Client: Which surface of the target, a phage tail assembly chaperone protein, does this nanobody cover?

Target: MSVYRVTPAHDPSVQVEFEVPIKGRQNPIFFSVPKLQYLPTDKADEFEEWLKENKDGDAKSDRKMTLKLIEMLVPKHLDALSKLTSGELDDISNHWFEMSKVTVPES

Starting nanobody: QWQLVESGGGLVQAGGSLRLSCTASGFAVEDNIIGWYRQTAGNEREWVAMIYPYDFKTFADSVKGRFTISRDNAKNTVYLQMNSLKPEDTAVYYCAAKIRNTDEESWGQGTPVTVSS

The two are predicted to dock like this:
Amino acid sequence: MSVYRVTPAHDPSVQVEFEVPIKGRQNPIFFSVPKLQYLPTDKADEFEEWLKENKDGDAKSDRKMTLKLIEMLVPKHLDALSKLTSGELDDISNHWFEMSKVTVPES
Amino acid sequence: QWQLVESGGGLVQAGGSLRLSCTASGFAVEDNIIGWYRQTAGNEREWVAMIYPYDFKTFADSVKGRFTISRDNAKNTVYLQMNSLKPEDTAVYYCAAKIRNTDEESWGQGTPVTVSS
């Protein structure tokens, strides 16, 4: 008989790390966020309430969702990250999504 | 060519349960916003629930706690589980997709649900 150990949200295996170059700055922004299923419950609840009030679904809405998550999880970088191009924001969100998926490589 | 096909509607007694399915083709349900809406005669479509990329979910107040939404990525299908059904849940139920990073959307043709008292 074994006890299942729950993976904590701060474990590196459930974190997604980003390096984001910023125009006009020497050093890029580095930050880490949990895979989306490992968000703290209060943050997930806050985001779902925000989504209920922001149900418009278009390309601009997708970037607003990404920026809302950034505001909630890495607020110190919001000002710089909110000025990224649509392609850069989409790159961040798409990578975050892909890394949040449960993938078990065959070996 | 993006398509959505609903199924699972029917007649059910009040207090009963029903599971609706929405199967997509041409895009992956896990990558897009999939919503359920319902409509009664003479009224505008009413939002019921949404499932977002990253498994975030939202529900209209009228169904919160009674309905759940989920997806099966292998079958490219979103489910609306409707429990504790009431006669006021009687409507034609539609699924719709809002295609991520675009202004595009796709709608199914609807599946009727009747809840008798």

Consultant: A mostly helical face, where the target's hydrophobic L36, F47, L51, M65 and F97 lie among charged residues such as E48, K52, D62 and K101. Numbering runs sequentially along each chain and follows no antibody scheme. All structures and binding effects here are computed, not measured.

Client: Take the substitution F56W in CDR2. The phenylalanine rests against target L39, A44, F47, E48 and L51.

Consultant: That design ranks far lower than the start, and no reliable pose emerges. The site probably fits a phenyl ring too closely to accept the larger indole.

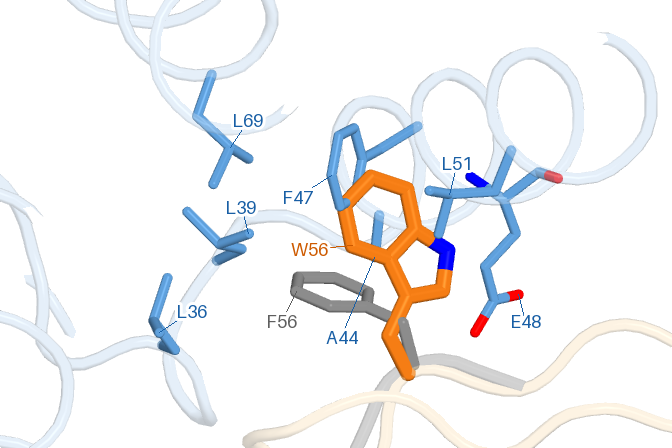
F56W overlaid on the earlier pose, with the old side chain gray, the new one orange and target residues, including L39, F47 and L51, blue. In every panel, a dashed line is a polar contact in that particular model; the text goes by what most predictions agree on, which may be fewer bonds.

Client: What about Y52W, where the CDR2 tyrosine touches target L51 and M65?

Consultant: The modelled interaction gets much weaker, leaving the nanobody's placement uncertain. Tryptophan is also aromatic, but its shape may not suit these two hydrophobic side chains.

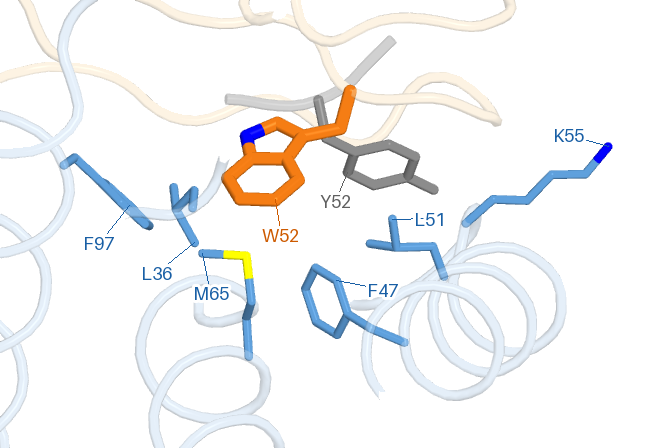
Y52W near target F47, L51 and M65.

Client: In CDR3, K98 lies against target G57. How does K98Q fare?

Consultant: It ranks far lower, with no dependable pose. Losing the positive charge may matter, though one contact with a glycine hardly explains the drop.

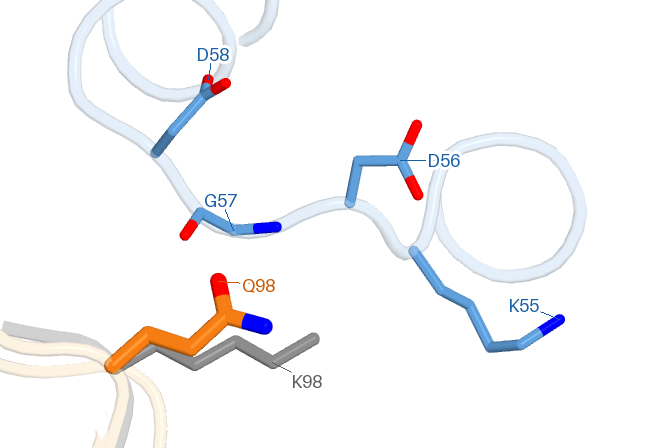
K98Q on the earlier pose, near target D56, G57 and D58.

Client: R100, also in CDR3, hydrogen-bonds to target N94. What does R100K do?

Consultant: It makes the modelled interaction much weaker, and no clear binding mode appears. Since the charge is retained, arginine's reach or its hydrogen-bonding geometry is probably what counts.

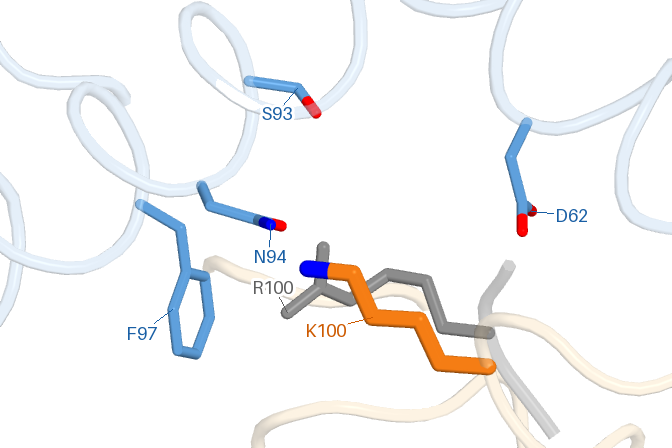
R100K on the earlier pose, near target D62, N94 and F97.

Client: Its neighbour N101 has a backbone hydrogen bond with target D62. And N101R?

Consultant: This ranks far lower and cannot be placed reliably, perhaps because the loop lacks room for a long, charged side chain. The start remains the working design, against which each substitution is judged.

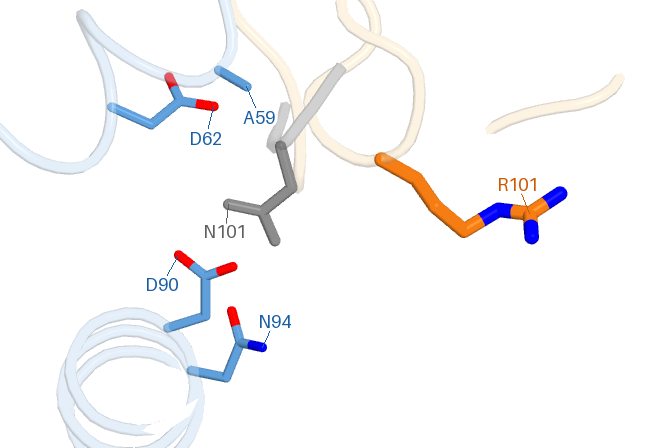
N101R on the earlier pose, near target A59, D62 and N94.

Client: Back in CDR2, T58 touches target E48, L51 and K52. What happens with T58I?

Consultant: The design ranks higher and becomes the working design. Isoleucine keeps those contacts and reaches target K55, while binder F59 gains a backbone hydrogen bond with target K52. Binder K98 and N101 lose their contacts with target G57 and D62. A nonpolar side chain plausibly suits the leucine and the carbon stems of the charged residues around it.

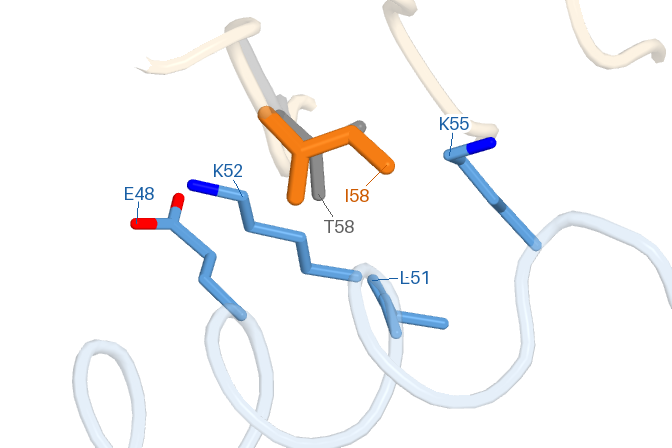
T58I among target E48, L51, K52 and K55.

Client: In that design, E30 of CDR1 lies against target K101 and forms a salt bridge with it. What about E30G?

Consultant: The modelled interaction becomes much weaker, without a trustworthy pose. Glycine removes the charge pair and may also loosen the loop.

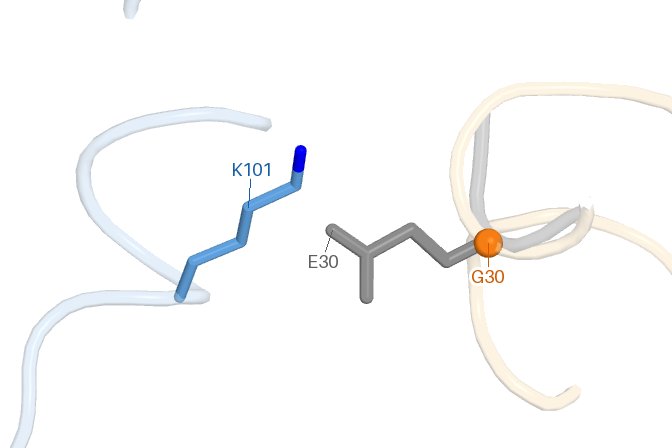
E30G on the earlier pose, beside target K101.

Client: And P53V, at the CDR2 proline touching target F97?

Consultant: It ranks far lower, and its position on the target is unresolved. Valine is nonpolar too, so the missing feature may be proline's ring and the backbone shape it imposes.

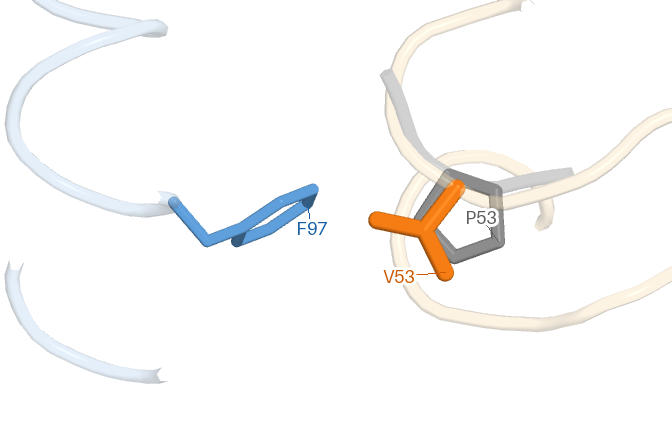
P53V on the earlier pose, beside target F97.

Client: Y52L puts leucine where the tyrosine meets target L51 and M65. How does it compare?

Consultant: Much weaker in the modelled interaction, with no convincing pose. Hydrophobicity alone seems unable to replace tyrosine's flat ring and length.

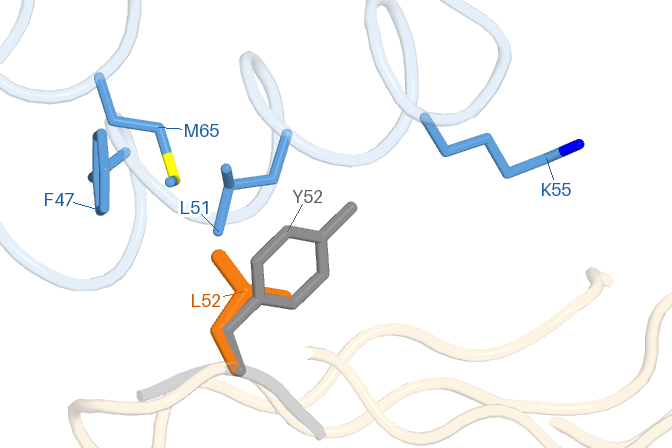
Y52L on the earlier pose, near target L51 and M65.

Client: K57 in CDR2 makes a backbone hydrogen bond with target E48. What comes of K57I?

Consultant: The modelled interaction gets much stronger, making K57I/T58I the working design. The backbone bond stays. In CDR3, N101 regains its backbone bond with target D62 and adds a hydrogen bond to target N94, while binder E105 forms a salt bridge with target K60. The β-branched isoleucine may steady the backbone and help the nanobody seat, but its own contacts don't explain the gain.

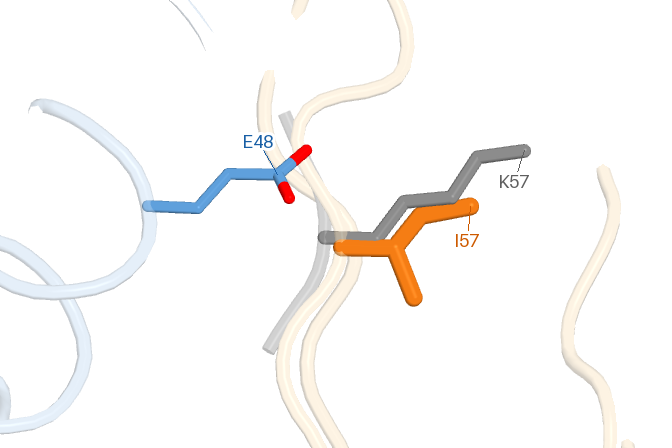
K57I beside target E48.

Client: D55 in CDR2 only grazes target E48. What about D55N?

Consultant: It ranks higher, so the working design is now D55N/K57I/T58I. Asparagine makes equally little contact. Removing a negative charge near that glutamate may ease repulsion while preserving the side chain's size.

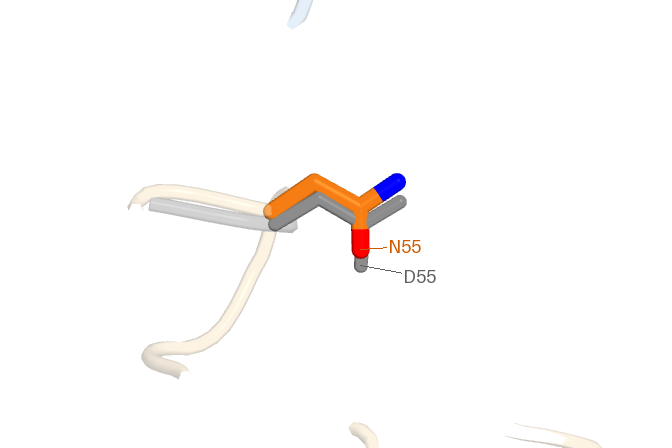
D55N, with no target residue close enough to draw.

Client: How does P53S do, replacing the proline against target F97?

Consultant: That design ranks far lower and has no settled pose. As with valine, losing the ring's constraint is a plausible cause, and serine also offers the phenylalanine little nonpolar surface.

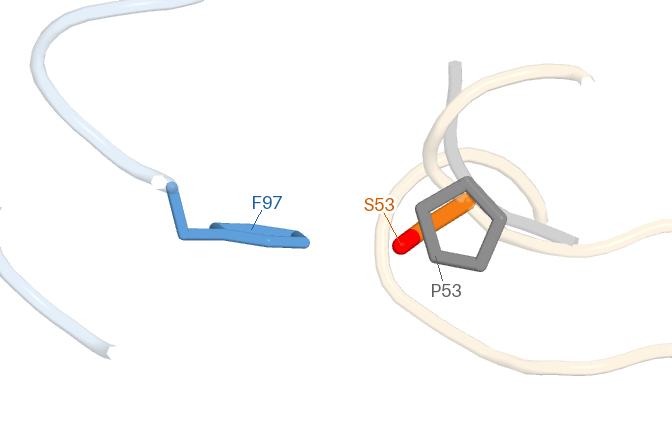
P53S on the earlier pose, beside target F97.

Client: Y52H changes the ring that meets target L51 and M65. What follows?

Consultant: A much weaker modelled interaction. The pose shifts, and histidine touches target L36 instead. Binder D31, W47 and Y54 lose their packing against target F97, K52 and K101, respectively. The smaller, more polar ring apparently cannot hold tyrosine's place.

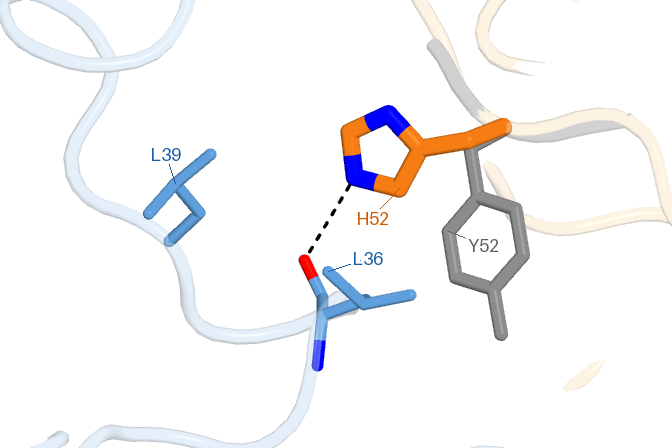
Y52H near target L36 and L39, with the old binder laid onto the new pose.

Client: What about F56M, at the ring contacting target L39, A44, F47, E48 and L51?

Consultant: It ranks far lower. Methionine keeps only target F47 and L51. Binder Y54 loses its contact with target S100 and its hydrogen bonds to the target backbone, although binder E30 gains a salt bridge with target K101. A flexible chain probably fills this site less completely than a ring.

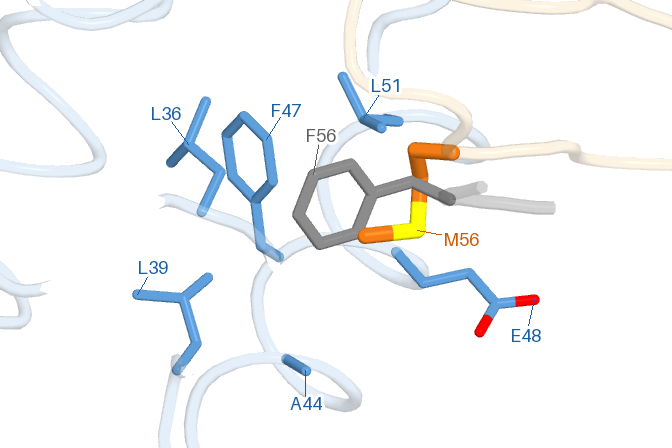
F56M among target L39, A44, F47 and L51.

Client: And F56N, in that same largely hydrophobic site?

Consultant: The modelled interaction is much weaker, and no credible pose remains. A small amide would likely leave space unfilled and bury polar atoms without partners.

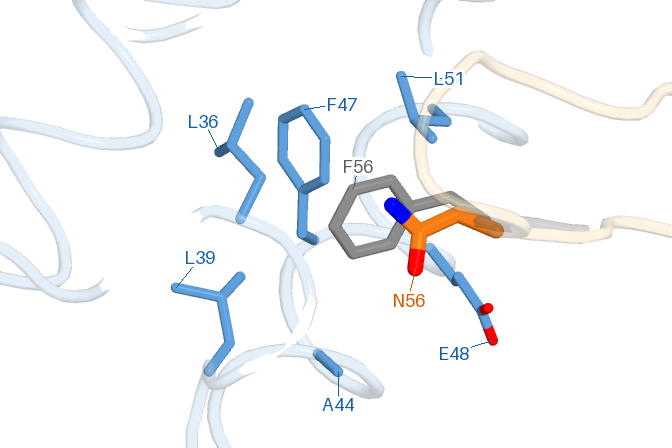
F56N on the earlier pose, near target L39, F47 and L51.

Client: Y54 in CDR2 now touches target L36, F97, S100 and K101, and hydrogen-bonds to the backbone of F97 and K101. What does Y54D do?

Consultant: It ranks far lower, with no reliable placement. Aspartate is presumably too short for those bonds, and it puts a charge where a ring covers hydrophobic surface.

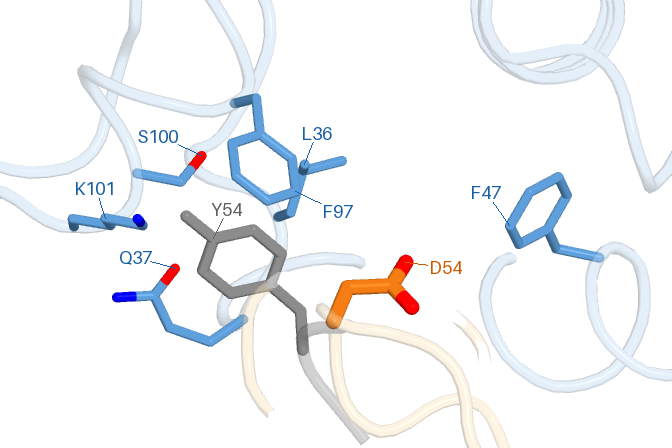
Y54D on the earlier pose, near target L36, F97, S100 and K101.

Client: Binder R100 now lies against target D62 and F97, with a salt bridge to D62 and hydrogen bonds to S93 and N94. How does R100K fare in this setting?

Consultant: Again the modelled interaction gets much weaker. Lysine still touches target D62 and bonds to N94, but loses the salt bridge and the S93 and F97 contacts. At target K101, binder E30 gains a salt bridge while binder Y54 loses its hydrogen bond. A single amine apparently cannot serve as many partners as arginine's broad guanidinium group.

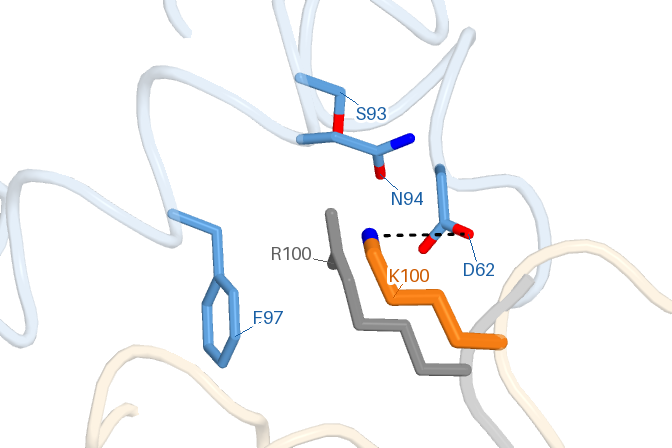
R100K among target D62, S93, N94 and F97.

Client: What if R100F replaces that same arginine, between target D62 and F97?

Consultant: The design ranks far lower. The ring touches target D62, M65 and F97 but makes none of arginine's polar bonds. Binder N101 gains packing against target D62, while binder D31 and P53 leave target F97 and binder Y54 loses its bond to target K101. Nonpolar contact seems a poor trade here.

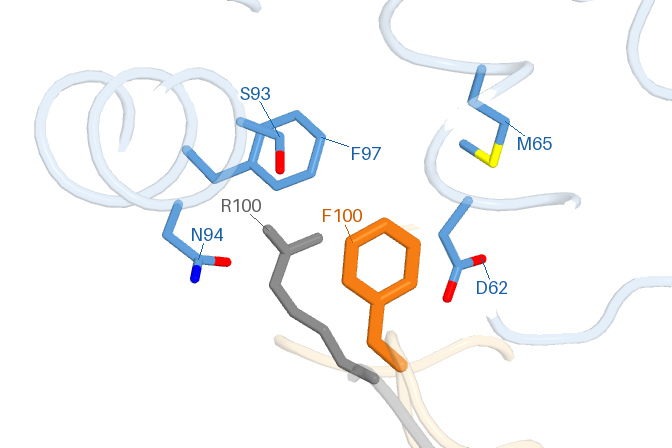
R100F among target D62, M65, N94 and F97.

Client: And R100W, in place of the arginine bonded to target D62, S93 and N94?

Consultant: The modelled interaction comes out much weaker. Tryptophan also meets target D62, M65 and F97 without those bonds. Binder K98 gains a salt bridge with target D62, but it and binder E105 lose their links to target K60. Added bulk probably cannot make up for the polar network.

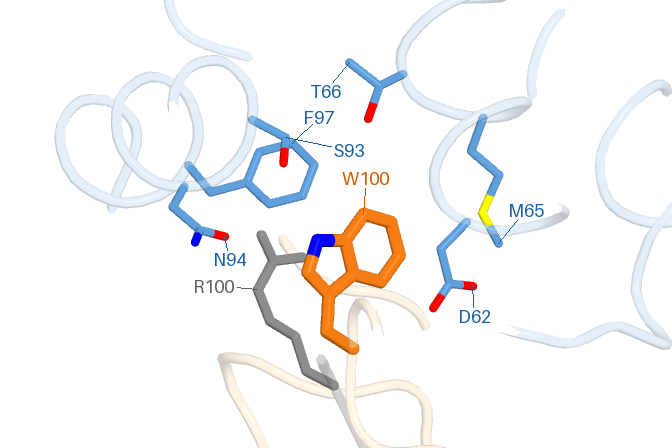
R100W among target D62, M65, T66 and F97.

Client: Which design ranks highest overall?

Consultant: D55N/K57I/T58I, which ranks far higher than the start and has a confidently predicted interface.

Its sequence: QWQLVESGGGLVQAGGSLRLSCTASGFAVEDNIIGWYRQTAGNEREWVAMIYPYNFIIFADSVKGRFTISRDNAKNTVYLQMNSLKPEDTAVYYCAAKIRNTDEESWGQGTPVTVSS

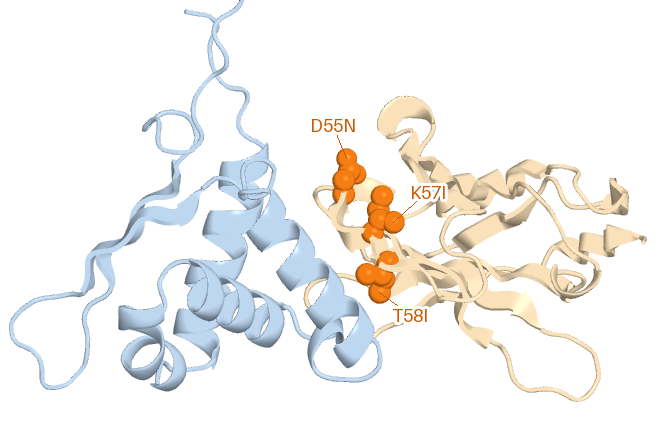
The whole final complex, with the target pale blue, the binder pale orange and the D55N/K57I/T58I side chains as orange spheres.

Client: So what does this target want from a binder?

Consultant: The predictions favor a closely fitted aromatic core in CDR2: F56 against target L39, F47 and L51, Y52 against target L51 and M65, and Y54 against target L36 and F97, with proline at binder position 53. Beside that core, they prefer neutral asparagine at 55 and isoleucine at both 57 and 58.

In CDR3 they favor arginine at 100, linking target D62, S93 and N94, along with K98 and N101. Binder D31, D61 and E105 supply negative charges for target K101, K52 and K60, respectively, and framework W47 covers target K52 and K55.

They argue against glycine at binder position 30, against resizing or replacing the core rings, and against exchanging R100 for a side chain that offers only its charge or only its bulk.